Side-chain edits to a minibinder against the toxin Doc

The target is Doc from Clostridiaceae, a toxin of the family known from bacterial toxin-antitoxin systems. The sequence used may be only one domain of it.

Target sequence: MKYISLEYIIKLHDKMIGITGGSKGIRDIELLKSSIENSRATFGGEDLYPTAESKCANICFNIIKNHAFVDCNKRTGIYVMLMLLEYNNIKLTRCAILA

Starting binder, a 94-residue minibinder: MSKKEAKKHARIVLKLLGKDEDEDKELYKILVKVFEKNKDAAKATIRFVEAFKKQDSQKEFIKAVANLTSVSRKYPSEDFQKAQARIMELLMAQ

Predicted structure:
Amino acid sequence: MKYISLEYIIKLHDKMIGITGGSKGIRDIELLKSSIENSRATFGGEDLYPTAESKCANICFNIIKNHAFVDCNKRTGIYVMLMLLEYNNIKLTRCAILA
Amino acid sequence: MSKKEAKKHARIVLKLLGKDEDEDKELYKILVKVFEKNKDAAKATIRFVEAFKKQDSQKEFIKAVANLTSVSRKYPSEDFQKAQARIMELLMAQ
Repeated sequence: MKYISLEYIIKLHDKMIGITGGSKGIRDIELLKSSIENSRATFGGEDLYPTAESKCANICFNIIKNHAFVDCNKRTGIYVMLMLLEYNNIKLTRCAILA
Repeated sequence: MSKKEAKKHARIVLKLLGKDEDEDKELYKILVKVFEKNKDAAKATIRFVEAFKKQDSQKEFIKAVANLTSVSRKYPSEDFQKAQARIMELLMAQ
């Protein structure tokens, strides 16, 4: 699976805040890093999330549940998931907000 | 599925989004049209919205996303894409 950088994810969050409003900032940068890196987790030498879909969904779930940003965690979680799916040739939607 | 069943499933999706058919008539109409033609789209949509709103099972959310992407690939409908986009907007607004 192809990943996007932590810096790009932060830029996506900034874009969402700019469009919809809300409080800027990262509540916990290390938790944000681990939210993304958990998708690479293995057990017994095998990926816990073996498909691109499962990795993208895991990242979305982690961003939301870990609350790594001050605000817009749900919005950023979905946005990151949709961008990662598309980057890996899996297109769900043509969301006008993301355009 | 029958138009009656499609309407029922469309109302379920809207209810999960905190809406009724009068509050988002355009989404309601698109969902009825899509679900009438594709039962799997209805099931995948409800499953995804439920899993996203509950946020209580990573395994279920992963399965819901995988199912939605699979159905979207098999049923590349412009109406379905429009419905998905509006659903994502509503979920992001919450």

The site is largely helical. It offers the nonpolar target residues Ala57, Phe61, Ile64, Ile78, Met81, Leu82 and Leu85, alongside Ser54, Asn58, Lys74 and Arg75. Target loops add Tyr49 and the stretch from Ile90 to Arg94. The starting binder meets this surface with helices 3, 4 and 5 and a loop.

All structures and binding effects described here are computed, not measured. Each candidate carries edits to the binder and is compared with the parent, the best design so far.

1. F48L+Q58N performs about as well as the parent in silico. In binder helix 4, Asn58 keeps the hydrogen bonds that Gln58 made to target Tyr49 and Asn58 and still rests on target Phe61, though it no longer packs against Tyr49. In helix 3, Phe48 only grazed target Met81, and Leu48 has no lasting contact. The shorter amide seems able to do much the same job. The starting design remains the parent.

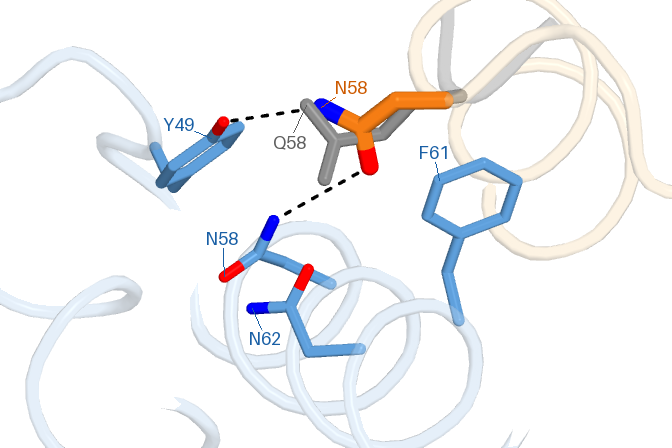
Q58N near target Tyr49, Asn58 and Phe61, with the old side chain gray, the new one orange and target residues blue. Only one of the repeated predictions is pictured each time, with dashes for its possible hydrogen bonds; a bond that most other predictions lack is treated as absent in the text.

2. With E89W+Q94I, the binder is about as likely to bind as before, by the model. In helix 5, Glu89 only brushed target Cys95 to Ile97, whereas the large Trp89 reaches target Ile19. Binder loop position 94 makes no stable contact either way. Binder Glu78 gains a salt bridge to target Arg94, but binder Gln81 and Ala85 lose their hydrogen bonds with target Thr93. Gains and losses may cancel, and neither edit is kept.

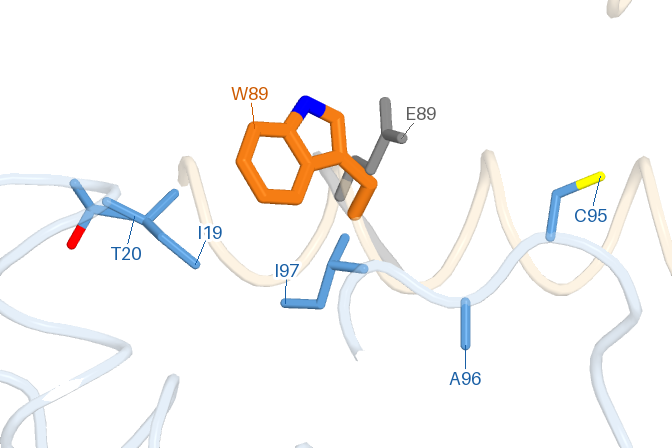
E89W with target Ile19, Thr20 and Cys95 to Ile97.

3. S57V+Q84E is expected to be neither a stronger nor a weaker binder. Binder loop position 57 only skims target Phe61, as serine or valine. In helix 5, Glu84 settles against target Leu92 and Thr93, which Gln84 hardly reached, while binder Phe61 loses target Met81. These small shifts bring no net predicted gain, so the parent stays.

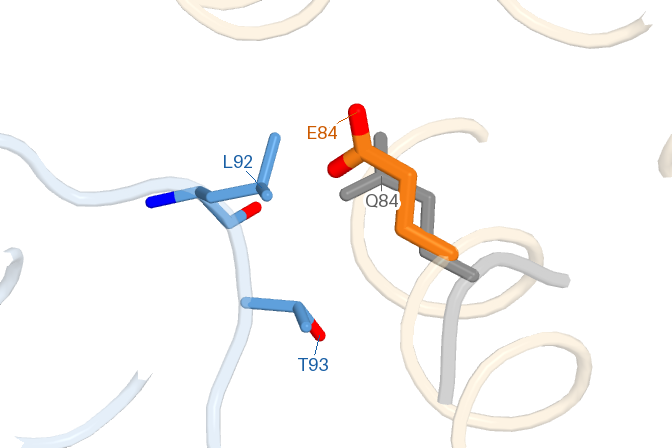
Q84E beside target Leu92 and Thr93.

4. F48L+M88P underperforms in silico. Binder Leu48 again gives up a faint contact with target Met81. In helix 5, Met88 lay loosely against target Ile78, Leu82 and Thr93, and Pro88 packs on Leu82 alone. Since F48L was tolerated in candidate 1, proline is the likelier cause: it lacks methionine's reach and the backbone NH that a helix uses for hydrogen bonding. Both edits are dropped.

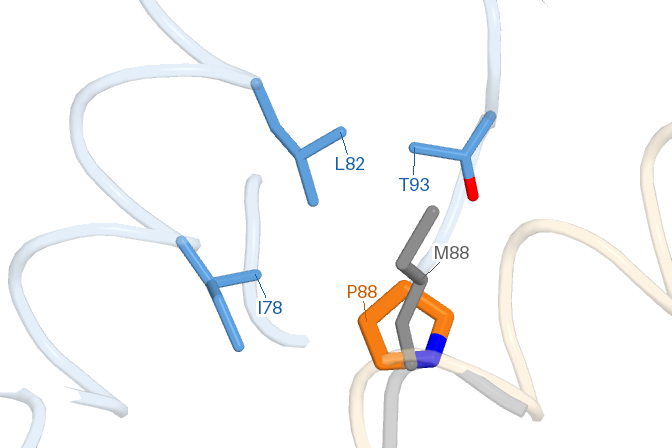
M88P with target Ile78, Leu82 and Thr93.

5. Q58P+Q94L leaves the likelihood of binding about level, by the model. Binder Pro58 keeps the packing on target Phe61 but loses the hydrogen bonds to target Tyr49 and Asn58, which suggests they are dispensable. Position 58 lies at the start of helix 4, where proline is usually easier to accommodate. Binder Leu94 merely grazes target Lys74. The parent is unchanged.

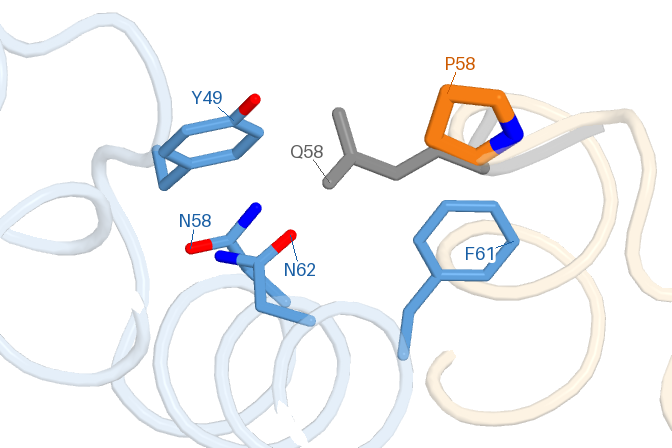
Q58P with target Tyr49, Asn58 and Phe61.

6. F61P+E89D is expected to be a far weaker binder. In helix 4, binder Phe61 spread across target Ala57, Cys60, Phe61 and Met81, and Pro61 retains only target Phe61. Binder Gln55 also loses its hold on target Ile64 and Lys65. Asp89 remains as marginal as Glu89, so suspicion falls on the proline, which may distort the helix as well as shrink the contact. The pair is discarded.

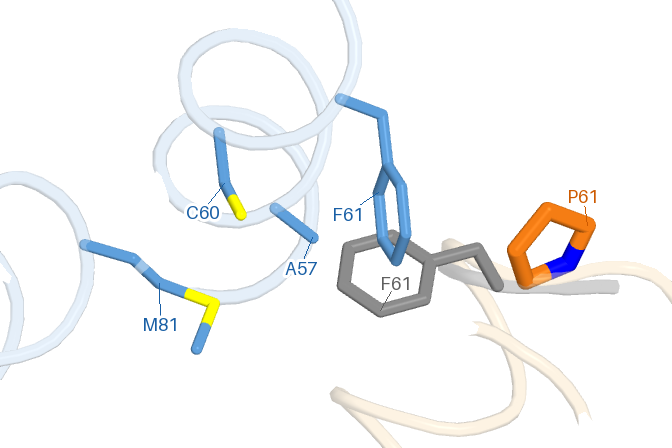
F61P with target Ala57, Cys60, Phe61 and Met81.

7. E89L+M92F is less likely to bind, by the model. In helix 5, Leu89 gains packing on target Ile97. Binder Phe92 keeps Met92's contact with target Ile78 and its backbone hydrogen bond to target Arg75, but trades packing on Arg75 for target Met16 and Leu98. Elsewhere, binder Phe52 loses target Ile64, and the hydrogen bonds with target Thr93 disappear. The rigid ring may shift the binder, though neither edit is isolated. The parent stays.

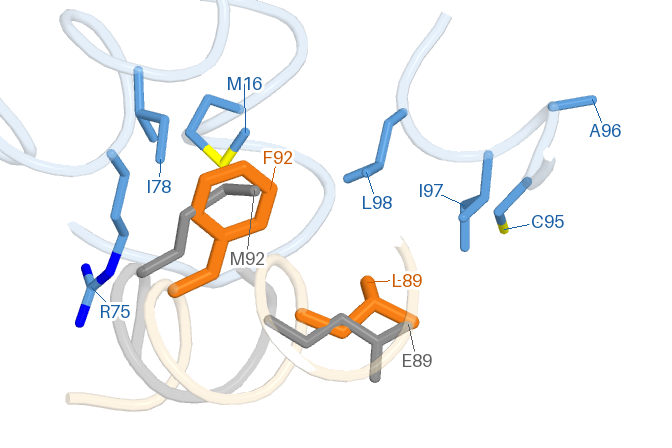
M92F and E89L with target Met16, Arg75, Ile78, Ile97 and Leu98.

8. F61I+Q84M matches the parent in silico, more or less. Binder Ile61 packs only on target Phe61, while binder Phe52 leaves target Ile64 and picks up Cys60 and Met81, perhaps covering for the missing ring. Binder Met84 touches target Leu92 and Thr93 as lightly as Gln84 did. Ile61 has the same reduced contact as Pro61, so lost packing alone probably does not explain candidate 6. Neither edit is carried forward.

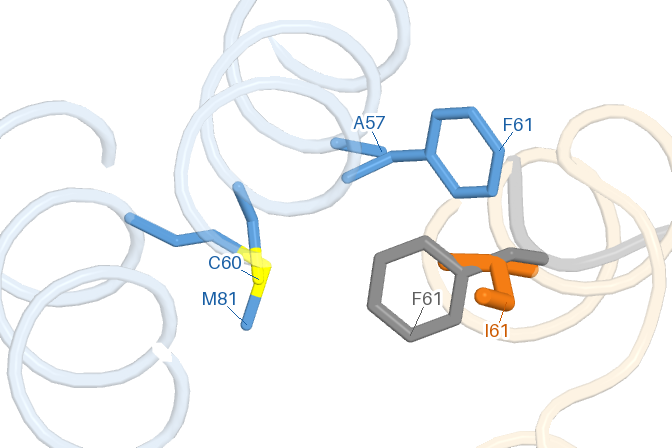
F61I with target Ala57, Cys60, Phe61 and Met81.

9. V65W+A85F is far less likely to bind, by the model. In the parent, Val65 of helix 4 fits against target Ala57 and Met81, and Ala85 of helix 5 makes a backbone hydrogen bond with target Thr93. The candidate cannot be placed on the target with confidence, so its contacts are unknown. Large rings replacing small side chains plausibly crowd the interface, and either could be responsible. Both are dropped.

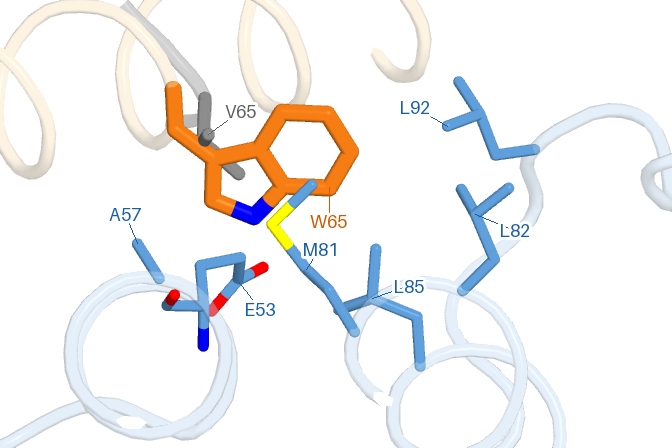
V65W with target Ala57, Met81, Leu85 and Leu92.

10. For L68M+E89F, the expectation is a binder of about the same strength. In helix 4, Met68 packs on target Leu92 just as Leu68 did, as befits a flexible nonpolar chain of similar size. Binder Phe89 adds packing on target Ile97, while binder Phe52 again swaps target Ile64 for Cys60 and Met81. As in candidate 2, an aromatic at 89 finds a partner without a predicted benefit. The parent is retained.

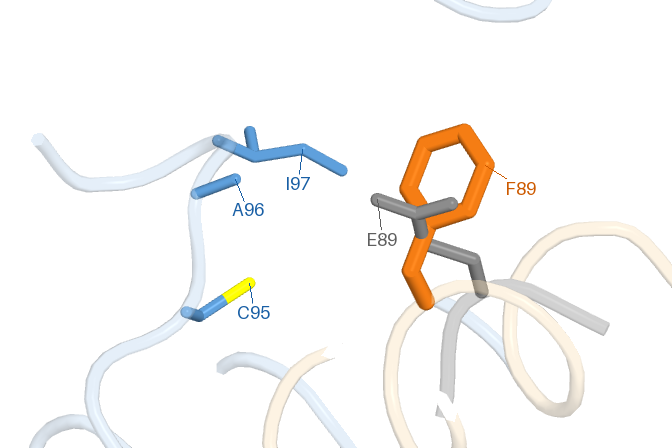
E89F beside target Cys95, Ala96 and Ile97.

11. Q55N+E89K neither outperforms nor underperforms in silico. Binder Gln55, in the loop before helix 4, packed on target Ile64 and made a backbone hydrogen bond with target Lys65. The shorter Asn55 only brushes target Phe61 and Ile64, and binder Lys89 only brushes target Ala99. New contacts, such as binder Met92 on target Leu98, may offset the loss. The edits are not kept.

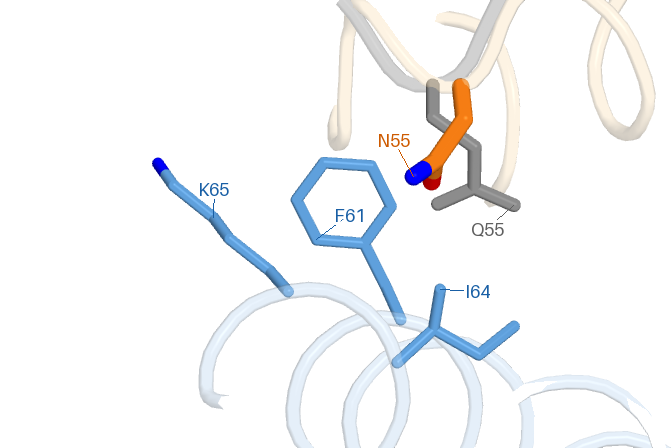
Q55N with target Phe61, Ile64 and Lys65.

12. I62F+E89R underperforms by a wide margin in silico. In helix 4, Ile62 nestled among target Tyr49, Ser54 and Ala57, but Phe62 packs only on Ser54, and binder Gln58 loses its hydrogen bond to target Asn58. Binder Arg89 scarcely meets target Ile97. Because a positive charge at 89 was tolerated in candidate 11, the likelier problem is a ring too bulky for the space at 62. The parent stays.

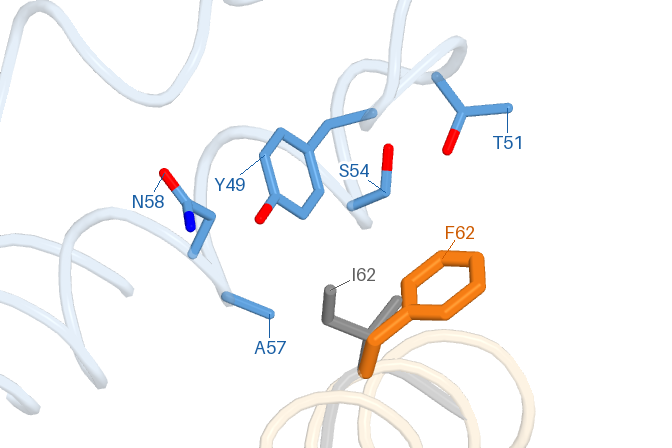
I62F with target Tyr49, Ser54, Ala57 and Asn58.

13. Q58V+K59Q is expected to be a stronger binder. Binder Val58 packs on target Phe61 and gives up the hydrogen bonds to target Tyr49 and Asn58. Next door, Lys59 had no stable contact, and Gln59 lightly touches target Tyr49. A small nonpolar side chain may suit the target's aromatic ring without the cost of stripping water from an amide. Yet Pro58 made the same contact with no gain, so the contacts do not settle which edit helps. This candidate becomes the parent.

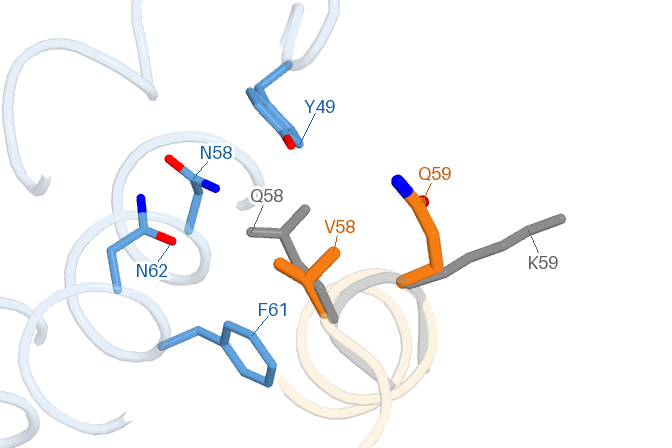
Q58V and K59Q with target Tyr49, Asn58 and Phe61.

14. Q55R+I62V outperforms the new parent in silico. Binder Val62 keeps Ile62's packing on target Tyr49, Ser54 and Ala57 and adds target Asn58. Binder Arg55 still lies on target Ile64, although it loses the backbone hydrogen bond with target Lys65 and brings its positive charge near target Lys74. Farther away, binder Thr69 gains target Leu85, and binder Glu78 forms a salt bridge with target Arg94. The smaller valine may let helix 4 seat more closely, which would fit the result with Phe62, but credit belongs to the pair. Both edits join the parent.

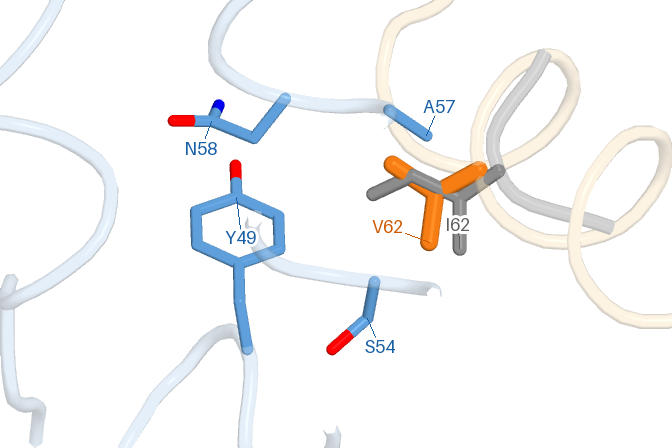
I62V with target Tyr49, Ser54, Ala57 and Asn58.

15. Q84M+A93P is expected to be a weaker binder. In this parent, binder Gln84 packs on target Leu92, which Met84 only grazes. Binder Pro93 loses Ala93's faint contact with target Arg75. Binder Met88 also leaves target Leu92, and binder Gln94 loses a backbone hydrogen bond with target Lys74. Proline may disturb the end of helix 5, though Q84M, tolerated in an earlier parent, could also contribute. Neither is kept.

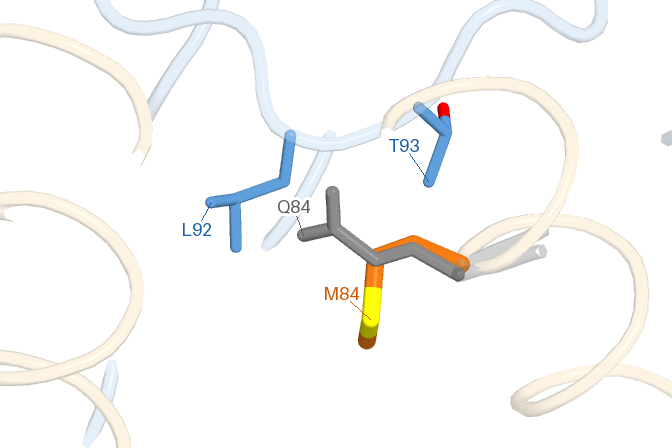
Q84M beside target Leu92 and Thr93.

16. With R55D+S72N, binding becomes less likely, by the model. Binder Asp55 removes the like charge near target Lys74 and restores the backbone hydrogen bond with target Lys65, but no longer packs on target Ile64. In helix 4, Ser72 barely met target Leu92, and Asn72 hydrogen-bonds to the backbone of target Lys91 and Leu92. The recently gained contacts with target Leu85 and Arg94 are lost, and the added hydrogen bonds apparently do not compensate. The parent stays.

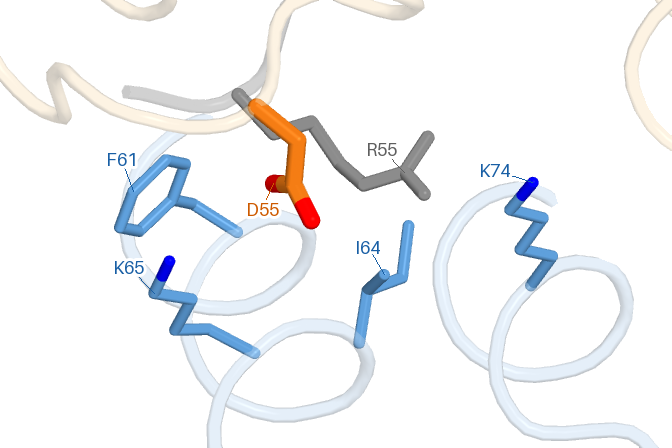
R55D with target Ile64, Lys65 and Lys74.

17. F61L+L68Y underperforms heavily in silico. Binder Leu61 keeps target Phe61 but loses target Ala57 and Cys60. Binder Tyr68 still packs on target Leu92, while binder Phe52 leaves target Ile64 and binder Val62 leaves target Asn58. Ile61 was tolerated with similarly reduced packing, so the contacts do not fully explain the drop. The bulkier, more polar tyrosine may fit poorly where leucine and methionine both served. Both edits are discarded.

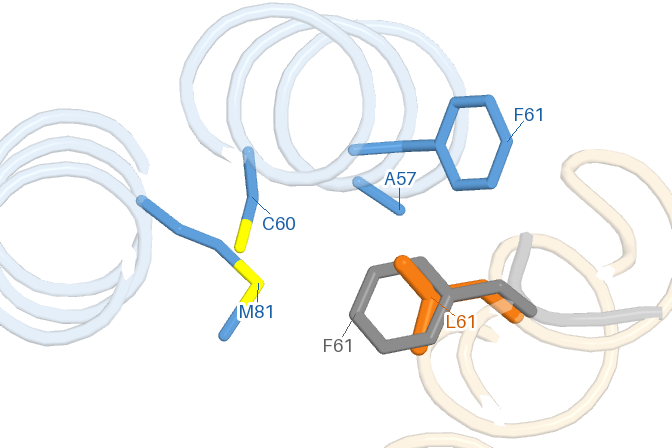
F61L with target Ala57, Cys60, Phe61 and Met81.

18. M88E+A93I is expected to be a much weaker binder. Binder Met88 now spans target Ile78, Leu82 and Leu92, whereas Glu88 reaches only Leu82. Binder Thr69 also loses target Leu92. Binder Ile93 touches target Arg75 as faintly as Ala93 did. A carboxylate is costly to bury on such a nonpolar patch, making Glu88 the likelier cause, although the edits are not separated. The parent is unchanged.

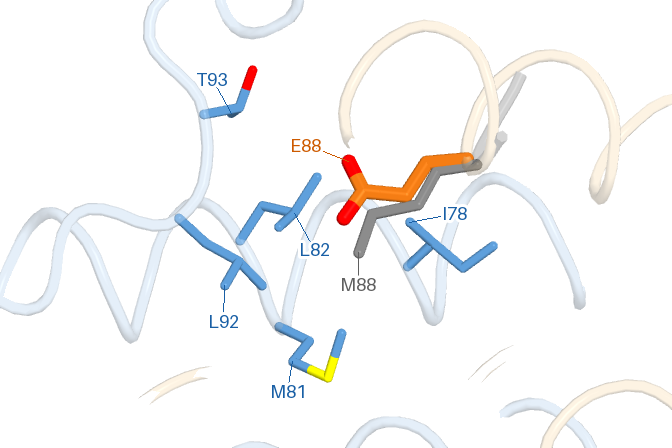
M88E with target Ile78, Met81, Leu82 and Leu92.

19. F52T+L68R is much less likely to bind, by the model. In the parent, Phe52 of helix 3 packs on target Ile64, Lys74 and Ile78, and Leu68 of helix 4 on target Leu92. The model finds no reliable arrangement for the edited complex. Threonine removes a broad nonpolar surface and arginine puts a charge where leucine met leucine, so either might undo the fit. Neither is kept.

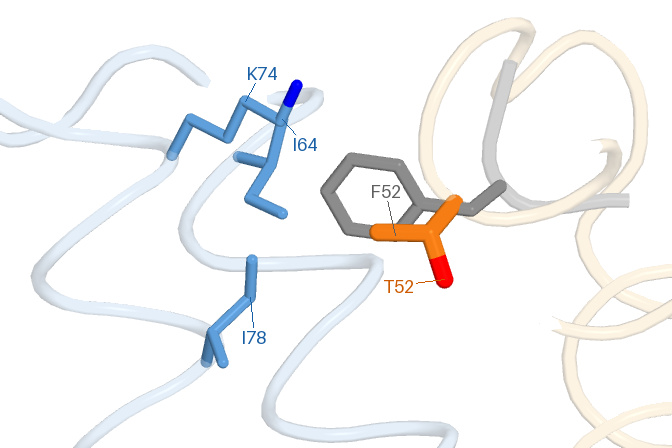
F52T with target Ile64, Lys74 and Ile78.

The best design overall is candidate 14, which differs from the start by Q55R+Q58V+K59Q+I62V. It is expected to be a far stronger binder than the starting design, and its interface is predicted with confidence.

Final sequence: MSKKEAKKHARIVLKLLGKDEDEDKELYKILVKVFEKNKDAAKATIRFVEAFKKRDSVQEFVKAVANLTSVSRKYPSEDFQKAQARIMELLMAQ

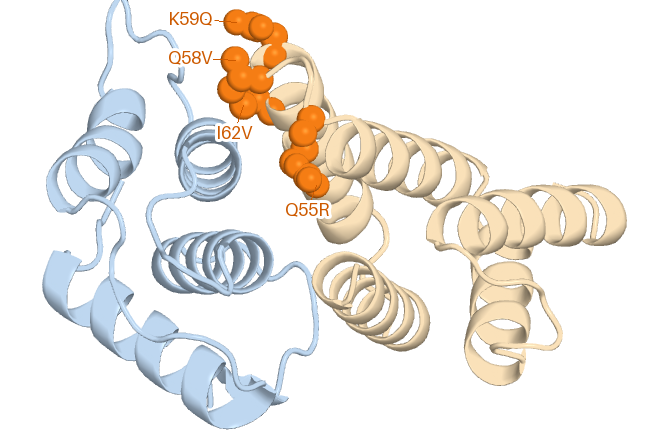
The whole final complex, with the target pale blue, the binder pale orange and the side chains that differ from the start as orange spheres.

For this target, the predictions favor a nonpolar helix 4 face with closely fitted side chains. That means binder Val58 on target Phe61, Val62 among target Tyr49, Ser54, Ala57 and Asn58, Val65 on target Ala57 and Met81, and leucine or methionine at 68 on target Leu92. Binder Phe61 gives the broadest packing seen at its position, though isoleucine is tolerated, and binder Thr69 lies against target Glu53, Leu85, Ile90 and Leu92.

Around that face, they favor keeping the ring of binder Phe52 and the flexible binder Met88 and Met92, all of which meet target Ile78. At the rim, the favored binder has a long Arg55 reaching target Ile64, a neutral Gln59, and Glu78 paired with target Arg94. Neither nonpolar additions at binder positions 89 and 94 nor extra hydrogen bonds reliably bring a predicted gain.

The predictions disfavor candidates with large rings at binder positions 62, 65, 68, 85 or 92, charges at 68 or 88, a small polar residue at 52, or proline at 61, 88 or 93. Since the edits came in pairs, these preferences for single positions remain inferences.